A binder to this site on a Bacillota PemK/MazF family toxin, from a type II toxin-antitoxin system, had to satisfy several kinds of chemistry at once: exposed hydrophobic side chains on a helix, aromatic ones on strands, and basic residues close by. The binding changes described here were not measured, but calculated by a model from interfaces that were themselves predicted.

Target sequence: MTGKAYVSTFQYYDIRSKKMSFKSRPVLVIGQADTSDYVVLPISRVTNKANLDNYYDVPIDPTDAPKMNLKQLSYVRTHKQTVVNAASLTKEIIDFRTEYEEIYLKILSKVEEFQSDLIKNAI

The starting 88-residue minibinder, which served as the first lead: HDHDHDELLREIARNLRKLLRYLLRRLRALGVSPSQLRKAKRYLVKKLRDMAYDWDDDGDDDSETEFVSQAVDALEKELGADDFDDDQ

Modelled complex:
């Protein structure tokens, strides 16, 4: 699973309908947190540009990564790591590491830098 | 506020605890002392809120931010209890 991009399903509480619901988002798997749990990064348009991080949001142009089937400019958010269960990784989009290795290595470098800064500041 | 709301909070808190454990394993691999690990736990829980804020920011729905905030608050309370009851 590591290095692959997936459609991940997320549960949320819809305040308008007062019900549990689901939404799907592309994610990149960058690590394994436990036997069935993976560390992922969201792949997002970052619609509110005030929230865009010029350093940690790695742009993916649809024309540079056409197999991702993105509709518009998107970003791999390397500073927004989270854990999901393998059951939430519902559909493999592509083996991102294999198909887009240069971009993948840049993404991992940003992840490692972000994690190192967290550790440095925690001490 | 019903049990579906509570189940979502528990799921989010569980995933945040797993992420915290993952990051703490990196610190232990670097040889960080038990005293430094306790300081790191508190700092990392604070940063979990920042990492989850506007996580995907796709413009469609912000309701998850409130649930993440509540889950981080619950995790902070749990870790405070561990500090009192668990000698490291």
């Amino acid at each position: 699973m590591t290095g692959k991009a997936y459609v991940s399903t997320f549960q949320y509480y819809d305040i308008r309908s007062k019900k549990m619901s689901f939404k799907s988002r592309p994610v990149l798997v960058i690590g394994q947190a436990d036997t069935s749990d993976y560390v992922v990064l969201p792949i997002s348009r970052v619609t509110n540009k005030a929230n865009l991080d010029n350093y940690y949001d790695v742009p993916i142009d649809p024309t540079d990564a056409p197999k991702m089937n993105l509709k518009q400019l998107s970003y791999v958010r390397t500073h927004k790591q989270t854990v999901v269960n393998a059951a939430s990784l519902t559909k493999e989009i592509i083996d991102f590491r294999t198909e887009y290795e240069e971009i993948y290595l840049k993404i991992l470098s940003k992840v490692e830098e972000f994690q190192s800064d967290l550790i440095k500041n925690a001490i | 506020h019903d049990h579906d709301h509570d189940e979502l909070l528990r799921e989010i808190a569980r995933n945040l605890r797993k992420l915290l454990r993952y990051l703490l394993r990196r610190l232990r691999a670097l040889g960080v002392s038990p005293s430094q690990l306790r300081k790191a736990k508190r700092y990392l829980v604070k940063k979990l809120r920042d990492m989850a804020y506007d996580w995907d920011d796709d413009g469609d729905d912000d309701s998850e931010t409130e649930f993440v905030s509540q889950a981080v608050d619950a995790l902070e309370k749990e870790l405070g209890a561990d500090d009192f009851d668990d000698d490291q």

The first round tried A40L/D56S, which did not move predicted binding. The binder's longer Leu40 reached target Ala122, while Ser56 gave up the aspartate's salt bridge to target Arg25. A gain may have offset a loss, or neither may have mattered much. The starting design remained the current lead.

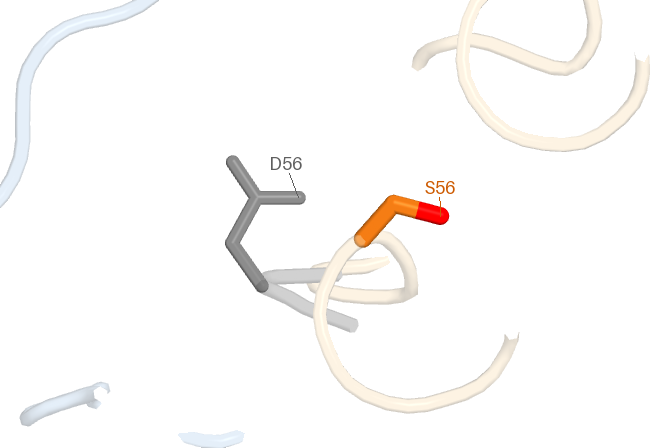
D56S, with the old binder overlaid on the new pose, the old side chain gray and the new one orange; target residues, blue in these close-ups, are too distant to appear. These views use one predicted model apiece and draw its polar contacts as dashes; the text counts only contacts that most of the models share.

With E11Q/E64A, the binder was expected to bind about as well as before. Its position 11 only grazed target Gln11 in either form. Ala64 lost the glutamate's salt bridge to target Lys23, suggesting that this ion pair was dispensable.

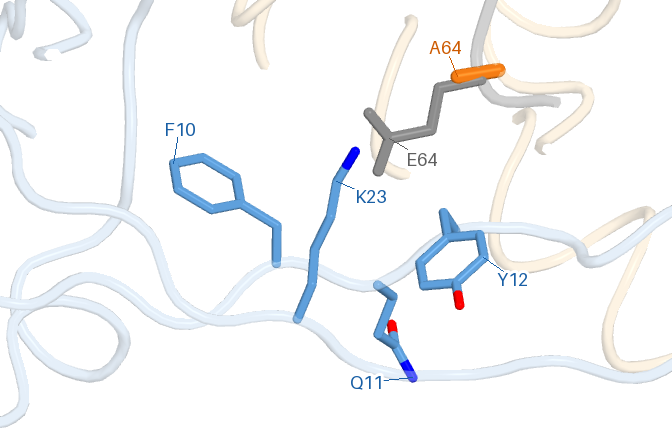
E64A with target Phe10, Gln11, Tyr12 and Lys23.

Carrying Y22F/L30M, the binder was essentially unchanged in modelled binding. Its Phe22 lay against target Ala33 and Val39 as the tyrosine had, so the hydroxyl seemed unnecessary. Met30 likewise took over the leucine's contact with target Ile119.

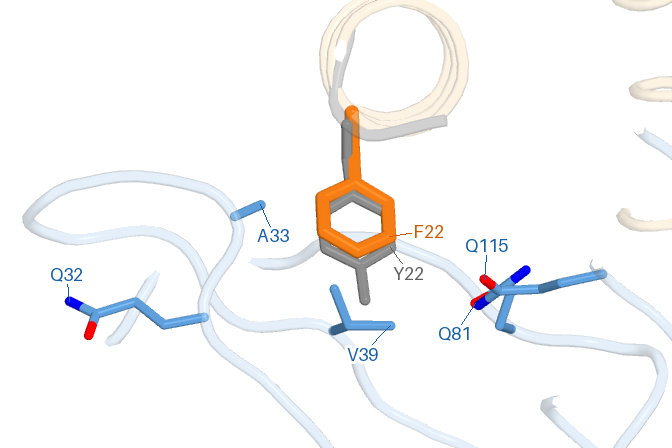
Y22F with target Gln32, Ala33, Val39, Gln81 and Gln115.

In mutant L27K/M51I, predicted binding was diminished. The binder's Leu27 and Met51 had rested on target Ile119 and Phe114, respectively, and the mutant could not be placed reliably. A charge beside a hydrophobic patch could have been responsible, as could a shorter, branched replacement for flexible methionine.

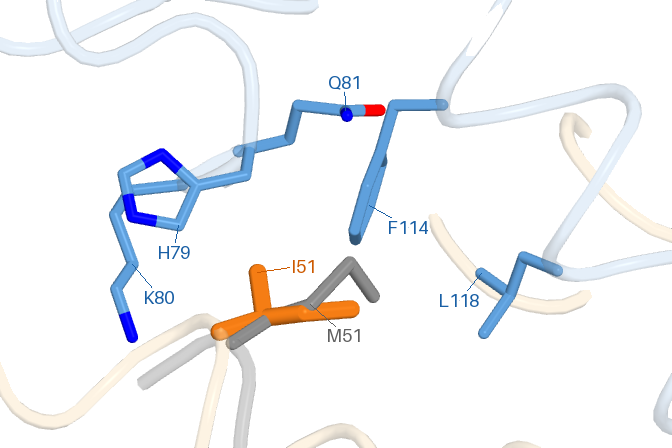
M51I with target His79, Lys80, Gln81, Phe114 and Leu118.

K47A/M51D produced looser computed binding than the current lead. The binder's Ala47 no longer reached target Leu118, and Asp51 left target Phe114, merely brushing Lys80. Both mutations removed nonpolar contact with the target helix, a plausible cause of the decline, though their shares could not be separated.

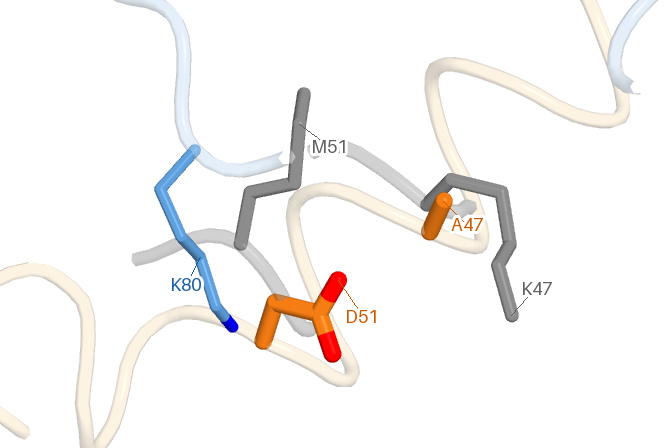
M51D and K47A near target Lys80, with the old binder overlaid on the new pose.

The next round, W55Y/D58W, left predicted binding about where it was. The binder's Trp55 had nestled among target Phe10, Pro42, Lys80 and Thr82, whereas Tyr55 only skimmed Asn51. Trp58 traded salt bridges with target Arg25 and Arg45 for packing on Phe10 and Tyr12, perhaps making up for the lost aromatic contact.

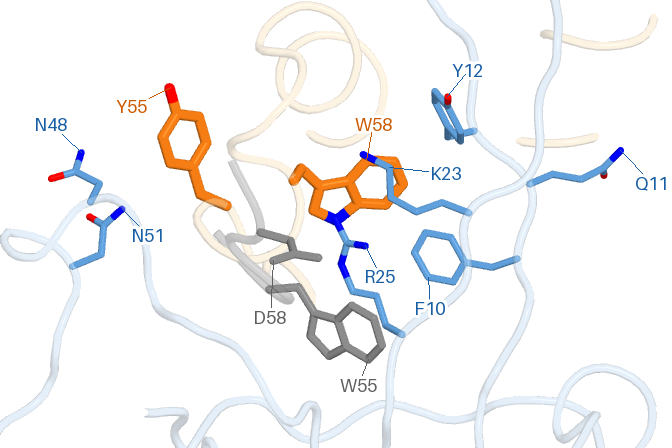
W55Y and D58W with target Phe10, Tyr12, Arg25 and Asn51, the old binder overlaid on the new pose.

As for K18Y/D61E, the binder ended up binding worse in the model. Its Tyr18 hydrogen-bonded to target Asp34 and Asp37 but could not keep the lysine's salt bridge to Asp37, and Glu61 lost the aspartate's contact with target Tyr12. Binder Leu19 and Tyr22 also lost their packing, so the ring may have unsettled the first helix.

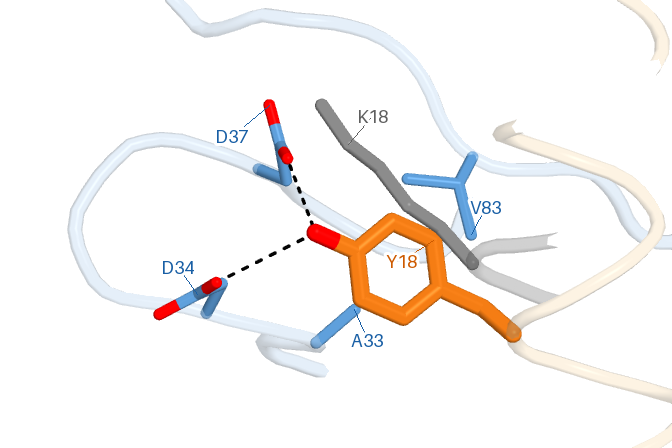
K18Y with target Ala33, Asp34, Asp37 and Val83.

Carrying L19V/D56V, the binder was impaired in predicted binding, and no trustworthy pose emerged. Its Leu19 had touched target Val83, and Asp56 had paired with target Arg25. Since that ion pair had been lost harmlessly in A40L/D56S, shortening residue 19 or putting a branched side chain in the loop seemed likelier explanations.

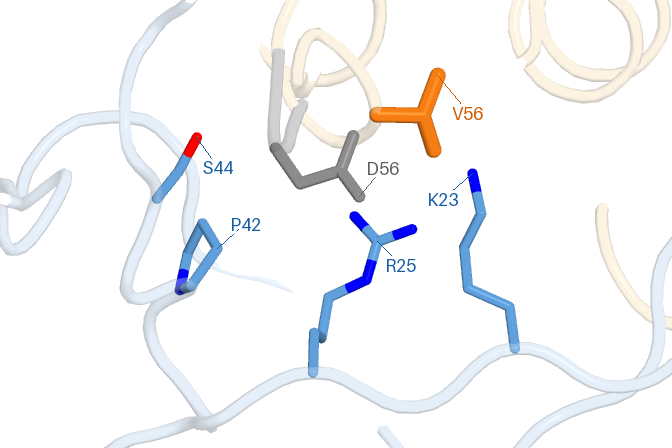
D56V with target Lys23, Arg25, Pro42 and Ser44.

For mutant L19Y/Q36I, computed binding was preserved. The binder's Tyr19 extended the leucine's contact with target Val83 to Gln81 and Thr82 and hydrogen-bonded to Gln81. Ile36 sat on target Ile123 much as the glutamine had. The broader contact brought no evident advantage.

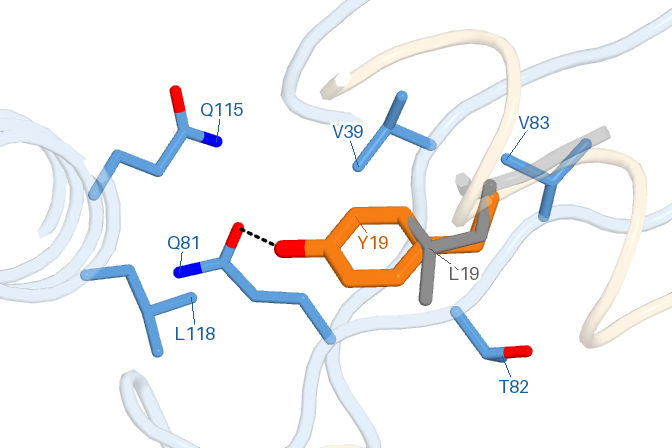
L19Y with target Gln81, Thr82 and Val83.

R26E/D57E gave predicted binding equivalent to that of the current lead. The binder's Glu26 lost the arginine's hydrogen bond to target Gln115. Glu57 abandoned backbone hydrogen bonds with target Ser44, Val46 and Thr47 but formed a salt bridge to Arg77, suggesting that the acidic loop had alternative partners.

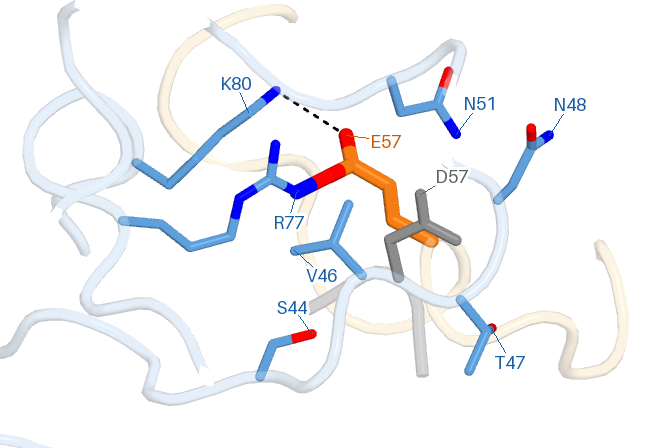
D57E with target Ser44, Val46, Thr47, Asn51 and Arg77.

D50N/W55P also made little difference to modelled binding. The binder's Asn50 kept the hydrogen bond to target Lys80, as might be expected of a backbone interaction. Pro55 surrendered the tryptophan's packing, while binder Asp54 found target Arg25 and Glu64 found target Phe10. Trp55 again appeared replaceable, despite its extensive contacts.

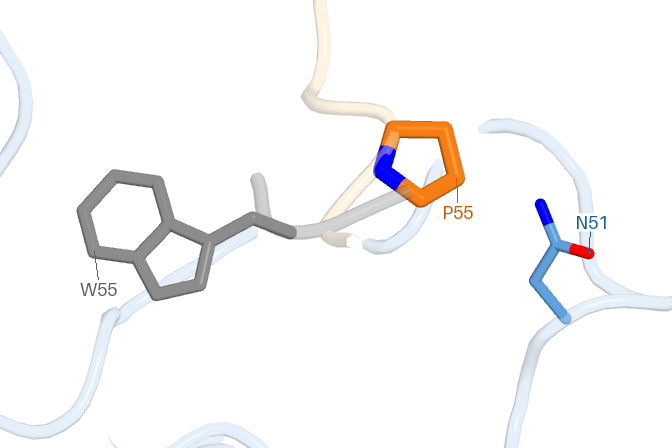
W55P near target Asn51, with the old binder overlaid on the new pose.

With D54S/D56T, the binder was predicted to bind worse. Its Ser54 still touched target Lys80 but lacked the aspartate's salt bridge there and its hydrogen bonds to Asn51 and Arg77. Thr56 held no lasting contact, leaving target Arg25 without that partner. Removing both charges together may have been more than the loop could absorb.

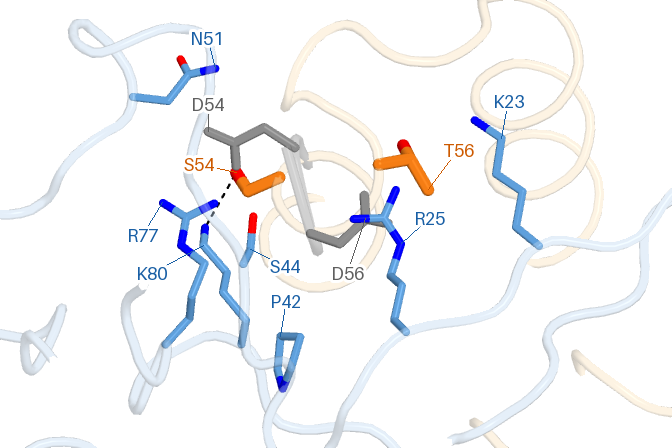
D54S and D56T with target Arg25, Ser44, Asn51, Arg77 and Lys80.

Carrying R25L/D58Y, the binder roughly matched the current lead in expected binding. Its Leu25 lost the arginine's hydrogen bond to the backbone of target Ala33. Tyr58 leaned on target Arg25 and Ser44 in place of the aspartate's salt bridges, so position 58 once more seemed to tolerate a ring.

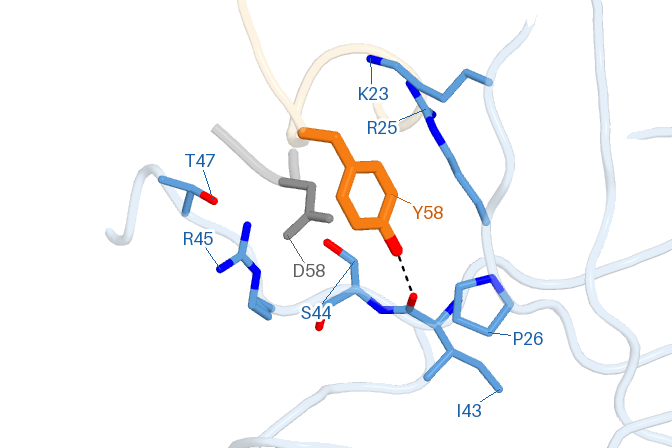
D58Y with target Arg25, Ser44 and Arg45.

In mutant L8Y/L30I, predicted binding was maintained. The binder's Tyr8 kept the leucine's contacts with target Gln11, Tyr12 and Met20 and added Tyr13, while Ile30 drew back to the edge of target Ile119. Any effects were apparently small or cancelled out.

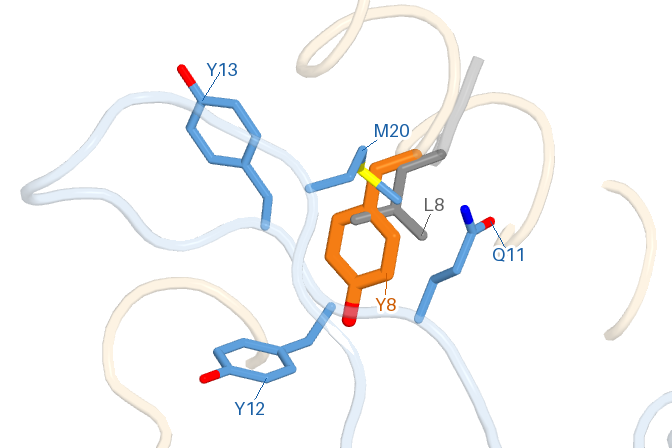
L8Y with target Gln11, Tyr12, Tyr13 and Met20.

V32H/G59P produced far tighter computed binding than the current lead. The binder's Val32 had hardly reached target Ile123, whereas His32 settled against Ile119. Pro59 lost the glycine's faint contact with target Thr47, but may have stiffened the loop. Elsewhere, binder Leu23 gained target Leu118, and binder Arg26 paired with target Glu112. Better seating on the target helix was a possible explanation, although neither mutation was tested alone. This design became the current lead.

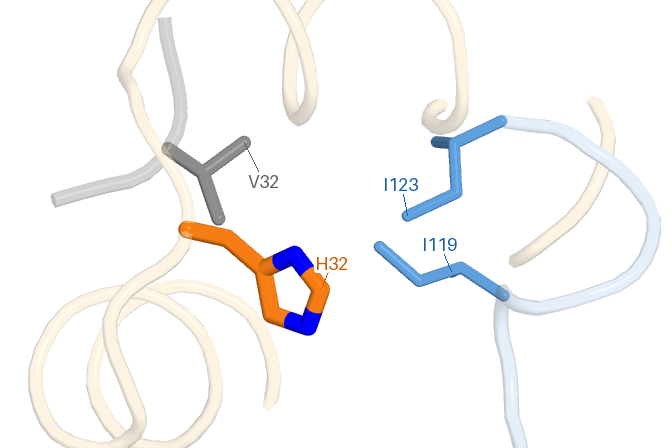
V32H with target Ile119 and Ile123, the old binder overlaid on the new pose.

Y53F/G80D, added to that lead, improved predicted binding. The binder's Tyr53 had offered a backbone hydrogen bond to target Lys80, but Phe53 lay among target Phe10, Val40, Pro42 and Thr82. Losing the hydroxyl plausibly made the ring easier to bury in this largely nonpolar patch. Binder position 80 stayed clear of the target, though an indirect contribution remained possible. Both mutations were carried forward into the new lead.

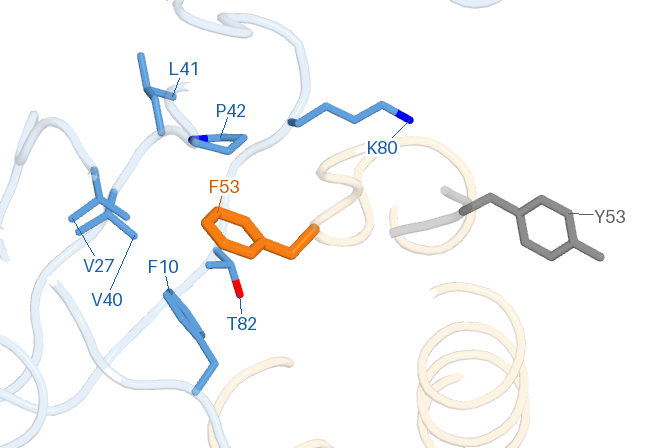
Y53F with target Phe10, Val40, Pro42, Lys80 and Thr82.

As for L19F/D56N, the binder ended up binding far worse than the current lead in the model. Its Phe19 added target Thr82 to the leucine's contacts with Gln81 and Val83, and Asn56 hydrogen-bonded to target Lys23 where the aspartate had reached Asn51. Binder Lys18, Leu23 and Arg26 lost packing, hinting at a displaced helix. Yet tyrosine at 19 and serine at 56 had been tolerated in the starting design, and the contacts did not explain so large a drop.

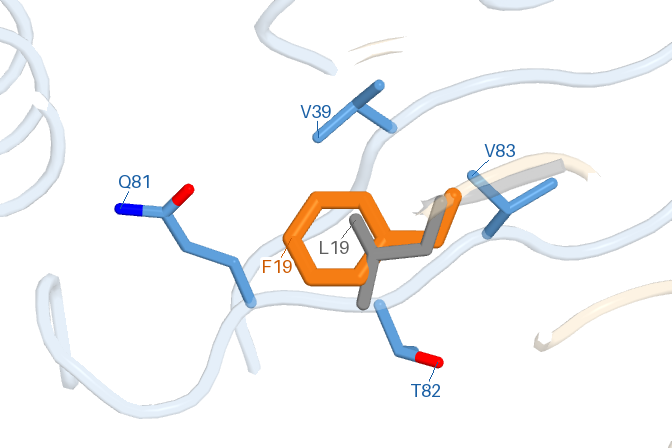
L19F with target Val39, Gln81, Thr82 and Val83.

The best design overall carried V32H/Y53F/G59P/G80D. It had a confidently modelled interface and was predicted to bind far better than the start.

Final sequence: HDHDHDELLREIARNLRKLLRYLLRRLRALGHSPSQLRKAKRYLVKKLRDMAFDWDDDPDDDSETEFVSQAVDALEKELDADDFDDDQ

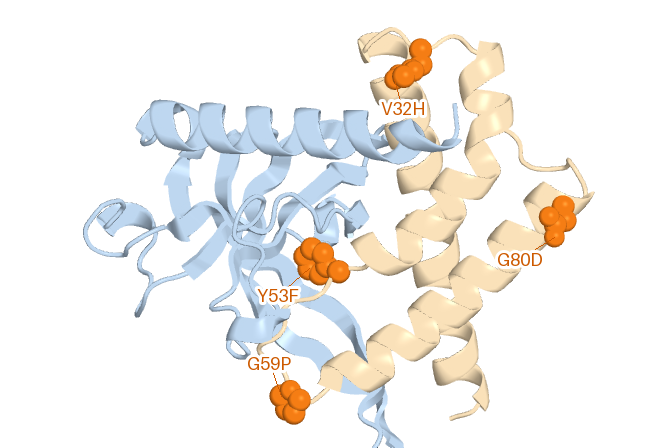
The final complex, with the target pale blue, the binder pale orange and side chains that differ from the start shown as orange spheres.

The predictions favored broad coverage of the target's helical Phe114, Leu118 and Ile119, supplied by binder Leu23, Leu27, His32, Tyr43, Leu44, Lys47 and Met51. Nonpolar surface suited these positions, and pairs of mutations that shortened residue 51, while also charging 27 or trimming 47, fared worse. On the strands, the preferred design placed phenylalanine at binder position 53 against target Phe10, Val40 and Pro42, with a ring at 22 over target Val39 and leucine at 19 beside target Val83.

Around this packing, the predictions favored complementary charge: binder Lys18 facing target Asp34 and Asp37, and an acidic binder loop facing target Lys23, Arg25 and Arg45. Individual loop contacts were often exchangeable, but neutralizing binder positions 54 and 56 together looked best avoided, as did the combinations that replaced Lys18 with tyrosine or Leu19 with valine or phenylalanine. Because every mutation was tested with a partner, these preferences remained inferences about single positions.